Interviewer: A tyrosine on one strand of the target sits beneath the CDR3 loop of our nanobody. The target is the molybdopterin synthase sulfur carrier subunit from Pezizomycotina.

Target sequence: MADTTSAESESFKILYFAGVASFTGTNEESLPAPLPITELFATLEKKYAGIREKALNTAMVTVNLDYVDIEDKTLVIQKGDEVAIIPPGMG

Starting nanobody: QVQLVESGGGLVQAGGSLRLSCAASGSVSLIILVGWYRQAPGKERELVAAIDLFYGSAYYADSVKGRFTISRDNAKNTVYLQMNSLKPEDTAVYYCAAALPGVGHSYWGQGTQVTVSS

Modelled complex:
């Protein structure tokens, strides 16, 4: 990507923790915005085959440190947002 | 239900170090993710570092990578941000924030000032 700020202006940052990071091989990346939250897991599965079953099925998701319902049809991840994927502490 | 109190800020010369503490009280067993944010005058708040409290895995913003270390002491319900090689650009109010499942909002401390003089 040769853009300086415009690619990041049209993107959100996603953070992967613990076993999710191990599955993806990275702690963070940028993804295109806007993205409806209901499409997040499918988008990740397309990029990381098997991630839904292996890492996301019990994960919690935050947008800007607020827990979100991934089934919330009204929530759209916007440019500049920070999304975190966090495995549950109880396994 | 959760209170977060930051401490450890202050005035330091460039190149110096500070350690910030975020002490949590209340329903602390429910906290899963703690982040340190900072906000400089006239700028938007930015995430600096975050740690999951169960596995201890950490995230760092590119601007602080290699200089800052986030850690936790679960016995004390405290998260630390060790800040080394401080630059004037690190001057900001630093906030800790916590996410809890099932609450629908995050919890924030009142902030601690860090001032780095050249």
């Amino acid at each position: 990507m040769a853009d300086t700020t415009s690619a990041e202006s049209e993107s959100f940052k996603i953070l992967y923790f613990a076993g999710v990071a191990s599955f993806t091989g990275t702690n963070e990346e940028s993804l295109p915005a806007p993205l409806p939250i209901t499409e997040l897991f499918a988008t990740l599965e397309k990029k990381y085959a098997g991630i839904r079953e292996k890492a996301l099925n019990t994960a919690m998701v935050t947008v800007n440190l607020d827990y979100v319902d991934i089934e919330d049809k009204t929530l759209v991840i916007q440019k500049g947002d920070e999304v975190a994927i966090i495995p549950p502490g109880m396994g | 239900q959760v209170q977060l109190v930051e401490s450890g800020g202050g005035l330091v010369q460039a190149g110096g170090s500070l350690r910030l503490s975020c002490a949590a009280s209340g329903s602390v067993s429910l906290i899963i993710l703690v982040g340190w944010y900072r906000q400089a005058p006239g700028k938007e708040r930015e995430l600096v570092a975050a740690i999951d409290l169960f596995y201890g895995s950490a995230y760092y913003a590119d601007s602080v990578k290699g200089r800052f270390t986030i850690s936790r002491d679960n016995a004390k319900n405290t998260v630390y941000l060790q800040m080394n090689s401080l630059k004037p650009e690190d001057t900001a109010v630093y906030y800790c924030a916590a996410a809890l499942p099932g609450v629908g909002h995050s919890y924030w401390g009142q902030g601690t000032q860090v001032t780095v003089s050249s």

How do the two meet?

Designer: That tyrosine, Tyr67, belongs to a largely hydrophobic target surface with Phe17, Met60, Leu65 and Ile86, bordered by acidic residues. The binder, numbered sequentially rather than by an antibody scheme, covers it with its CDRs and part of its framework. Every structure and outcome here is computed, and none rests on a binding measurement.

Interviewer: Each candidate is compared with its parent, the best design so far. Binder Pro101 rests on target Met60 and Tyr67, while Ser106 touches target Leu65 and makes a backbone hydrogen bond to Asp66. Does Pro101Tyr with Ser106Phe strengthen binding?

Designer: No, predicted binding gets much weaker, and no reliable pose emerges. The aromatic rings may crowd the interface, but neither swap can be blamed alone.

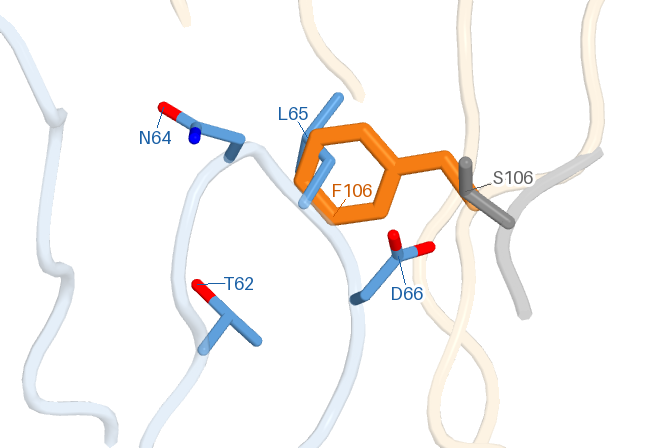
Ser106Phe, overlaid on the parent's pose, near target Thr62, Asn64, Leu65 and Asp66, with the old side chain gray, the new one orange and target residues blue. Each close-up shows one of several predicted models, with close polar atoms joined by dashes; only those that persist from model to model count as bonds in the text.

Interviewer: I only have budget for variants that improve binding. Binder Gly35 has no stable target contact, and Phe54 lies against target Gly89. Does Gly35Met with Phe54Asn qualify?

Designer: It qualifies; predicted binding rises sharply, and both swaps enter the parent. Met35 reaches target Leu65, and Asn54 keeps the Gly89 contact. Methionine may fill a hydrophobic gap, and a small polar amide may suit the exposed target backbone, but their contributions can't be separated.

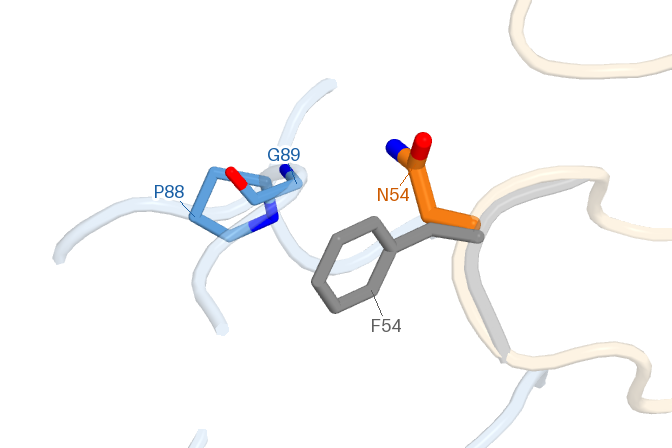
Phe54Asn beside target Pro88 and Gly89.

Interviewer: Binder Gly102 makes no lasting contact with the target. Is the effect of Gly102Arg on affinity positive, negative, or null?

Designer: Strongly negative in the prediction. Arginine finds no stable partner either, so contacts don't explain the loss. Perhaps CDR3 needs glycine's backbone freedom here.

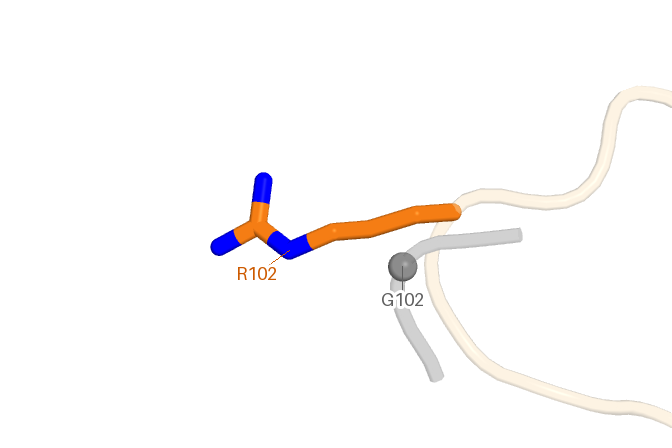
Gly102Arg, with no target residue near enough to draw.

Interviewer: Binder Val103 has no persistent target contact, and Gly104 grazes target Asp66. Does Val103Ile with Gly104Ser tighten binding?

Designer: No, modelled binding gets weaker. Isoleucine gains no contact and serine still only brushes Asp66, so the interface offers no clear reason.

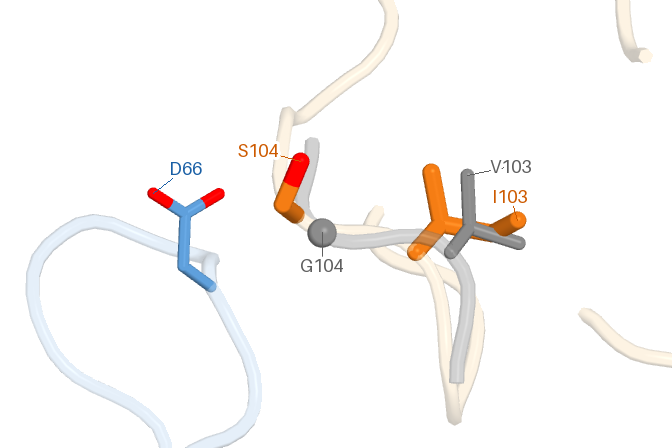
Val103Ile and Gly104Ser with target Asp66.

Interviewer: Binder Tyr55 lies against target Ala18, Pro87 and Met90, and hydrogen-bonds to the backbone of Pro88. Does Tyr55Glu earn a place in my budget?

Designer: It doesn't; predicted binding goes down. Glutamate keeps only the Ala18 contact. It probably suffers from having neither a broad ring to cover the target loop nor a hydroxyl to donate that bond.

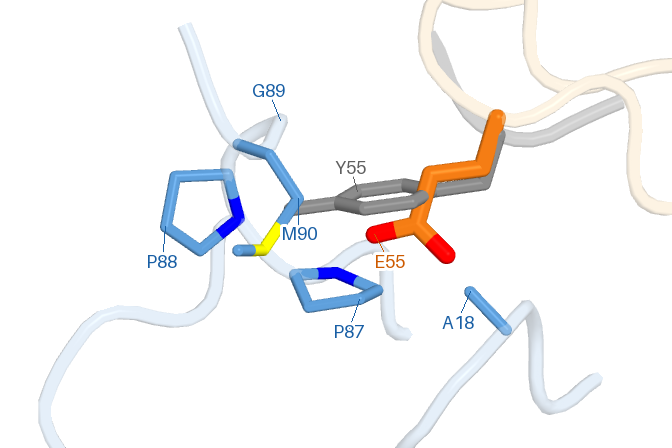
Tyr55Glu among target Ala18, Pro87, Pro88 and Met90.

Interviewer: Binder Asn54 touches target Gly89, and Gly104 skims Asp66. Which way does Asn54Phe with Gly104Ser move affinity, if at all?

Designer: The computed effect is strongly negative. Phe54 touches target Gly89 and Met90, and Ser104 grazes Asp66 and Tyr67. Binder Ser106 gains hydrogen bonds to Asp66, while binder Ser57 loses its packing on target Ala18. This fits a preference for asparagine at 54, though the serine swap may share the blame.

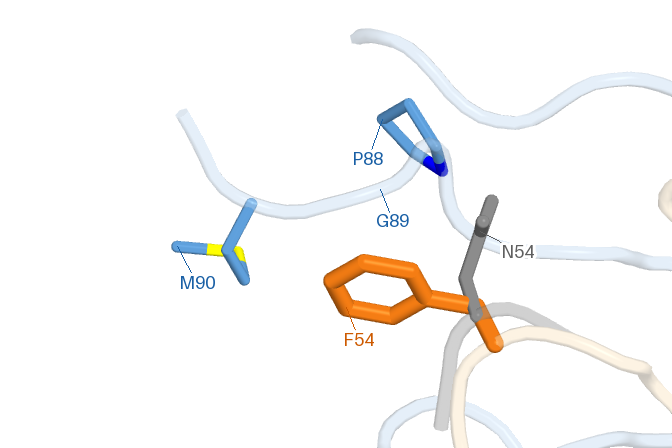
Asn54Phe beside target Pro88, Gly89 and Met90.

Interviewer: Binder Ala99 nestles against target Leu65 and Tyr67. Does Ala99Leu strengthen binding?

Designer: No, binding is predicted to weaken greatly. Leucine keeps Tyr67 but trades Leu65 for target Thr62. Binder Leu100 gains a backbone hydrogen bond to Tyr67 and binder Trp108 reaches Leu65, while Pro101 loses Tyr67. The extra bulk seems to rearrange a junction where alanine already fits.

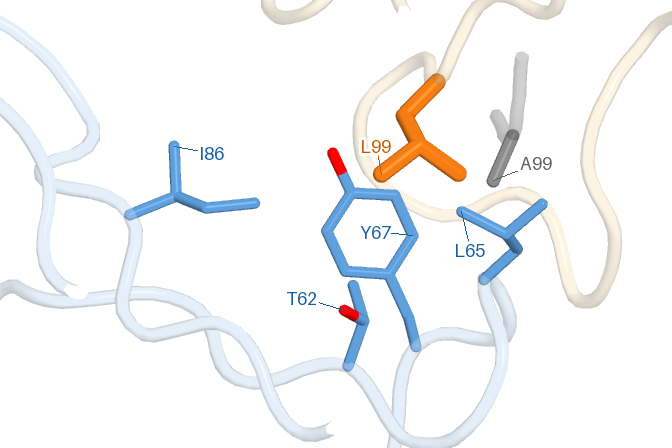
Ala99Leu among target Thr62, Leu65, Tyr67 and Ile86.

Interviewer: Binder Leu33 contacts target Phe17, Leu65 and Ile86. Does Leu33Arg qualify for the budget?

Designer: It doesn't; expected binding falls. Arginine keeps Phe17 and Leu65 and hydrogen-bonds to target Thr62, but the pose shifts. Binder Ile32 moves from target Met60 to Tyr67, and binder Asp52 gains Tyr67 and Ile86. In the framework, Tyr37 loses its hydrogen bond to target Glu82 and Leu47 its packing there. Fitting a charge into this hydrophobic patch probably costs more than the new contacts repay.

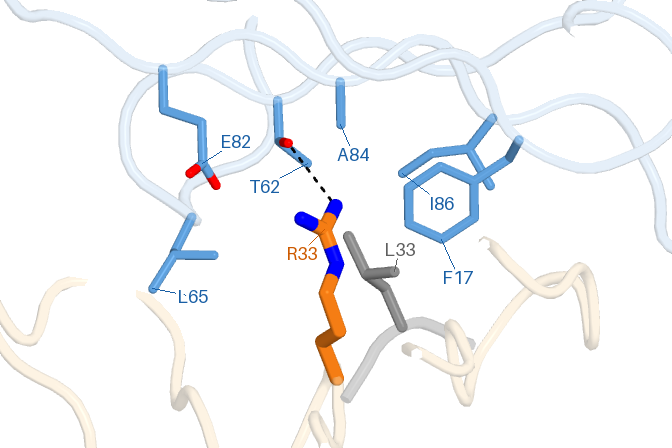
Leu33Arg among target Phe17, Thr62, Leu65, Glu82 and Ile86.

Interviewer: Binder Tyr59 covers target Leu15, Phe17 and Glu28, hydrogen-bonding to the glutamate, while Leu100 just brushes target Tyr67. Is Tyr59His with Leu100Ile positive, negative, or null?

Designer: Negative, as modelled. Histidine keeps Leu15 and Glu28, bond included, but loses Phe17, and Ile100 still only grazes Tyr67. Lost aromatic packing is a plausible cause, though the histidine swap isn't isolated.

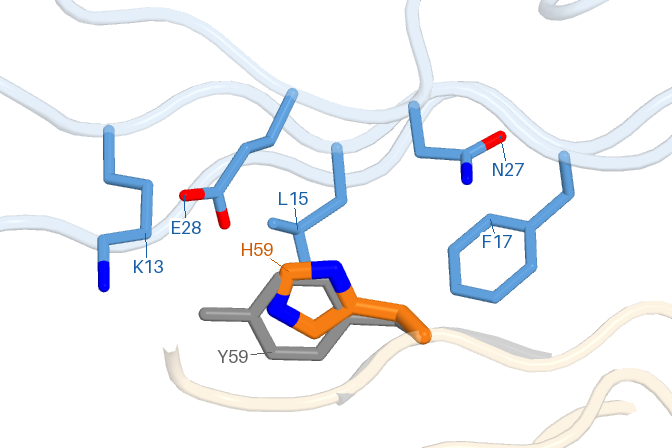
Tyr59His near target Leu15, Phe17 and Glu28.

Interviewer: Back to binder Tyr55, with its contacts to target Ala18, Pro87 and Met90 and its bond to Pro88. Does Tyr55Met strengthen binding?

Designer: No, predicted binding gets weaker. Like glutamate, methionine retains only Ala18. Since a charged and a hydrophobic replacement both fall short, tyrosine's shape and hydroxyl are probably what matter.

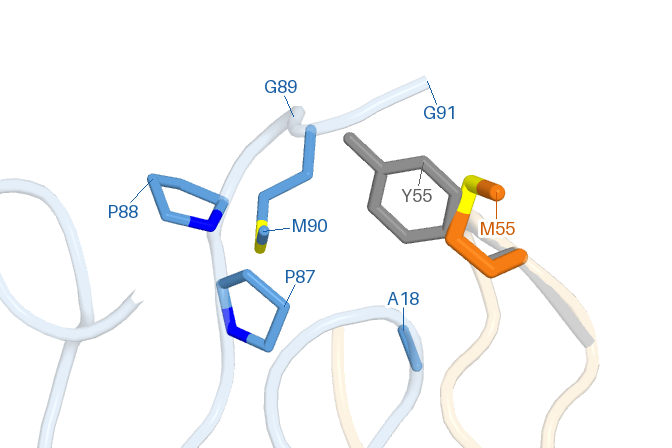
Tyr55Met among target Ala18, Pro87, Pro88 and Met90.

Interviewer: Binder His105 makes glancing contact with target Asp66. Is His105Gln worth funding?

Designer: It isn't; computed binding goes down. Glutamine skims target Leu65 and Asp66, and binder Trp108 gains a contact with Leu65. Those changes don't account for the decline.

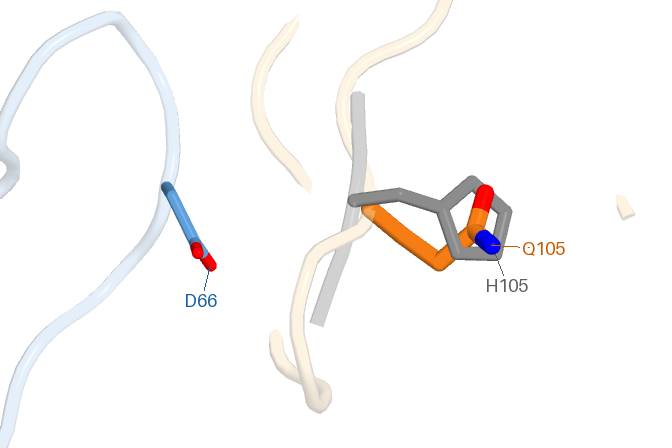
His105Gln beside target Asp66.

Interviewer: Binder Leu30 has no stable target contact, and Gly104 lightly touches target Asp66. What is the effect of Leu30Ser with Gly104Ser on affinity?

Designer: The prediction is strongly negative. Contacts at both positions stay as they are, but binder Ala99 and Pro101 come away from target Tyr67. That suggests an indirect change in loop shape, which either swap could cause.

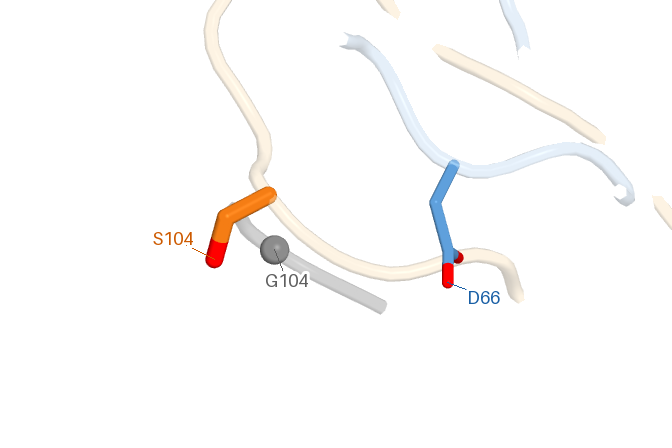
Gly104Ser beside target Asp66.

Interviewer: Binder Asp52 sits against target Phe17, and Ala97 only just reaches target Leu65. Does Asp52Val with Ala97Tyr make binding stronger?

Designer: No, predicted binding is far weaker, with no dependable pose from which to read contacts. Tyrosine may be too large for its space, or valine may disturb CDR2, but both are guesses.

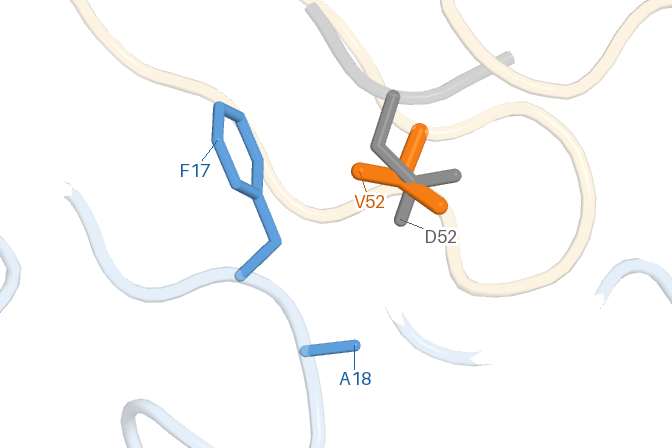
Asp52Val near target Phe17 and Ala18.

Interviewer: In the current parent, binder Pro101 rests on target Tyr67. Does Pro101Arg qualify for my budget?

Designer: It qualifies; predicted binding goes up, and Arg101 joins Met35 and Asn54 in the parent. Arginine lies against target Met60 and Tyr67. Binder Val103 gains a backbone-to-backbone hydrogen bond with Tyr67, and binder Ile32 now touches that tyrosine, though Ala99 leaves it. Binder Asn54 also bonds to the backbone of target Pro87. No salt bridge appears, so the benefit may come from arginine's long hydrocarbon stem and a loop released from proline's constraint.

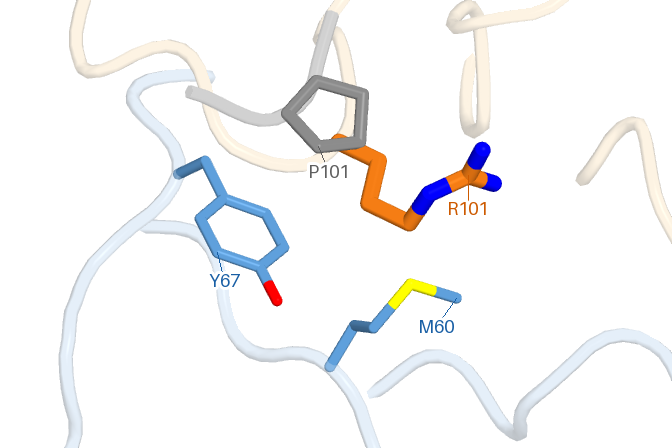
Pro101Arg beside target Met60 and Tyr67.

Interviewer: With binder Val103 now bonded to the backbone of target Tyr67, is Val103Ile alone positive, negative, or null?

Designer: Null; predicted affinity stays about the same, and the parent keeps valine. Isoleucine makes the same backbone bond, which presumably has no use for an extra carbon. This casts suspicion on Gly104Ser in their earlier pairing, although the parent differs.

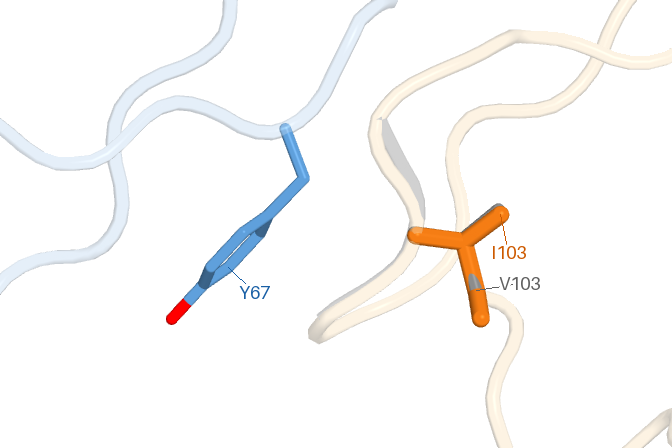
Val103Ile beside target Tyr67.

Interviewer: Binder Asp52 still contacts target Phe17, and Val103 holds its bond to Tyr67. Does Asp52Arg with Val103Leu strengthen binding?

Designer: No, modelled binding gets much weaker, and the binder has no trustworthy placement. I suspect the longer, oppositely charged residue beside Phe17, since position 103 tolerates isoleucine, but leucine's own effect is unknown.

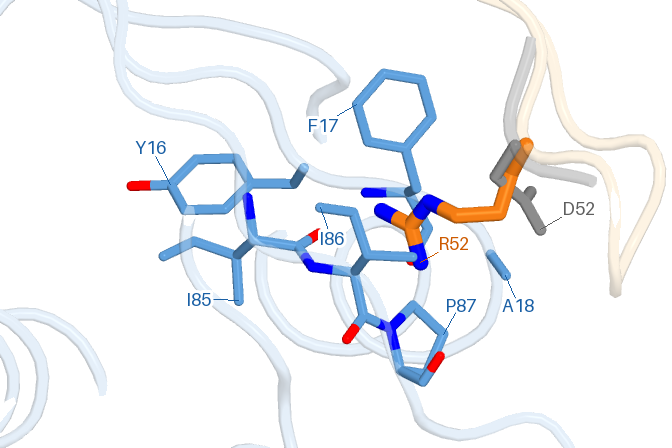
Asp52Arg, overlaid on the parent's pose, near target Phe17, Ala18, Ile86 and Pro87.

Interviewer: Binder Ile32 and Arg101 both touch target Met60 and Tyr67. Does Ile32Tyr with Arg101Ile make the budget?

Designer: It doesn't; predicted binding drops steeply. Tyr32 spreads over target Met60, Thr62, Tyr67 and Ile86, while Ile101 keeps only Met60. The new ring may crowd CDR3, or isoleucine may lack arginine's reach. The pairing leaves that open.

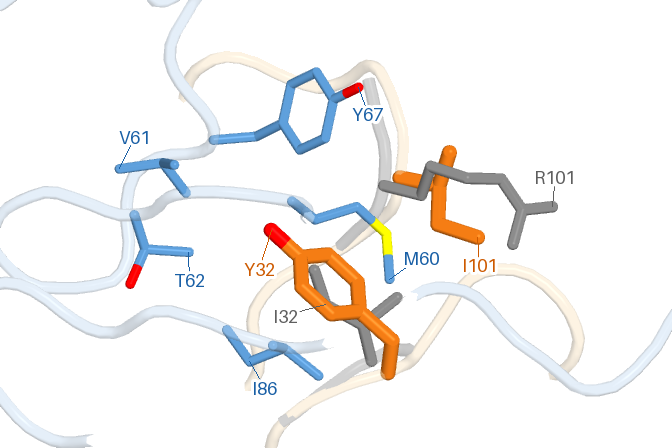
Ile32Tyr and Arg101Ile among target Met60, Thr62, Tyr67 and Ile86.

Interviewer: Which design comes out best overall?

Designer: The one carrying Gly35Met, Phe54Asn and Pro101Arg. It is predicted to bind far better than the start, with a confidently modelled interface.

Final sequence: QVQLVESGGGLVQAGGSLRLSCAASGSVSLIILVMWYRQAPGKERELVAAIDLNYGSAYYADSVKGRFTISRDNAKNTVYLQMNSLKPEDTAVYYCAAALRGVGHSYWGQGTQVTVSS

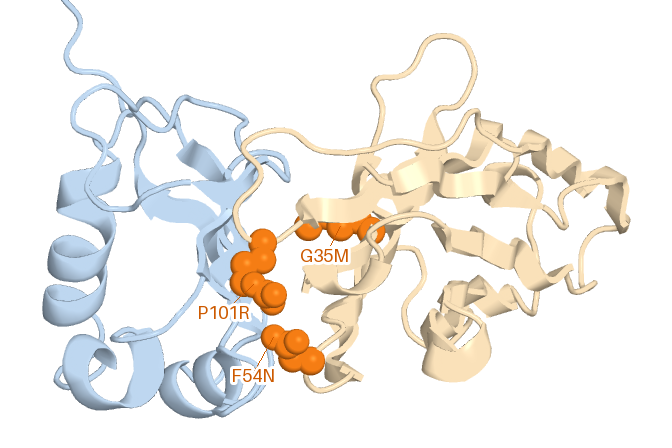
The whole final complex, with the target pale blue, the binder pale orange and the side chains from Gly35Met, Phe54Asn and Pro101Arg as orange spheres.

Interviewer: So what does this target want from a binder?

Designer: The predictions favor well-fitted hydrophobic side chains at the center: binder Leu33 on target Phe17 and Leu65, with Met35 and a small Ala99 also on Leu65. Target Met60 and Tyr67 suit binder Ile32 and a long Arg101, alongside a backbone bond to Tyr67 from valine or isoleucine at 103.

Around that center, they favor side chains that both pack and hydrogen-bond: binder Tyr55 and Asn54 on the target loop around Pro87, Tyr59 on target Phe17 and Glu28, and framework Tyr37 on target Glu82. The gain from Met35 and Asn54 belongs to them as a pair.

They disfavor arginine at binder positions 33 and 102, leucine's bulk at 99, glutamine at 105 and giving up the tyrosine at 55. Paired swaps also suggest, less firmly, keeping Asp52 and Gly104 and avoiding new aromatic rings at 32, 97, 101 and 106. Extra contacts alone don't ensure better predicted binding, and CDR3 residues that hardly meet the target can still be costly to change.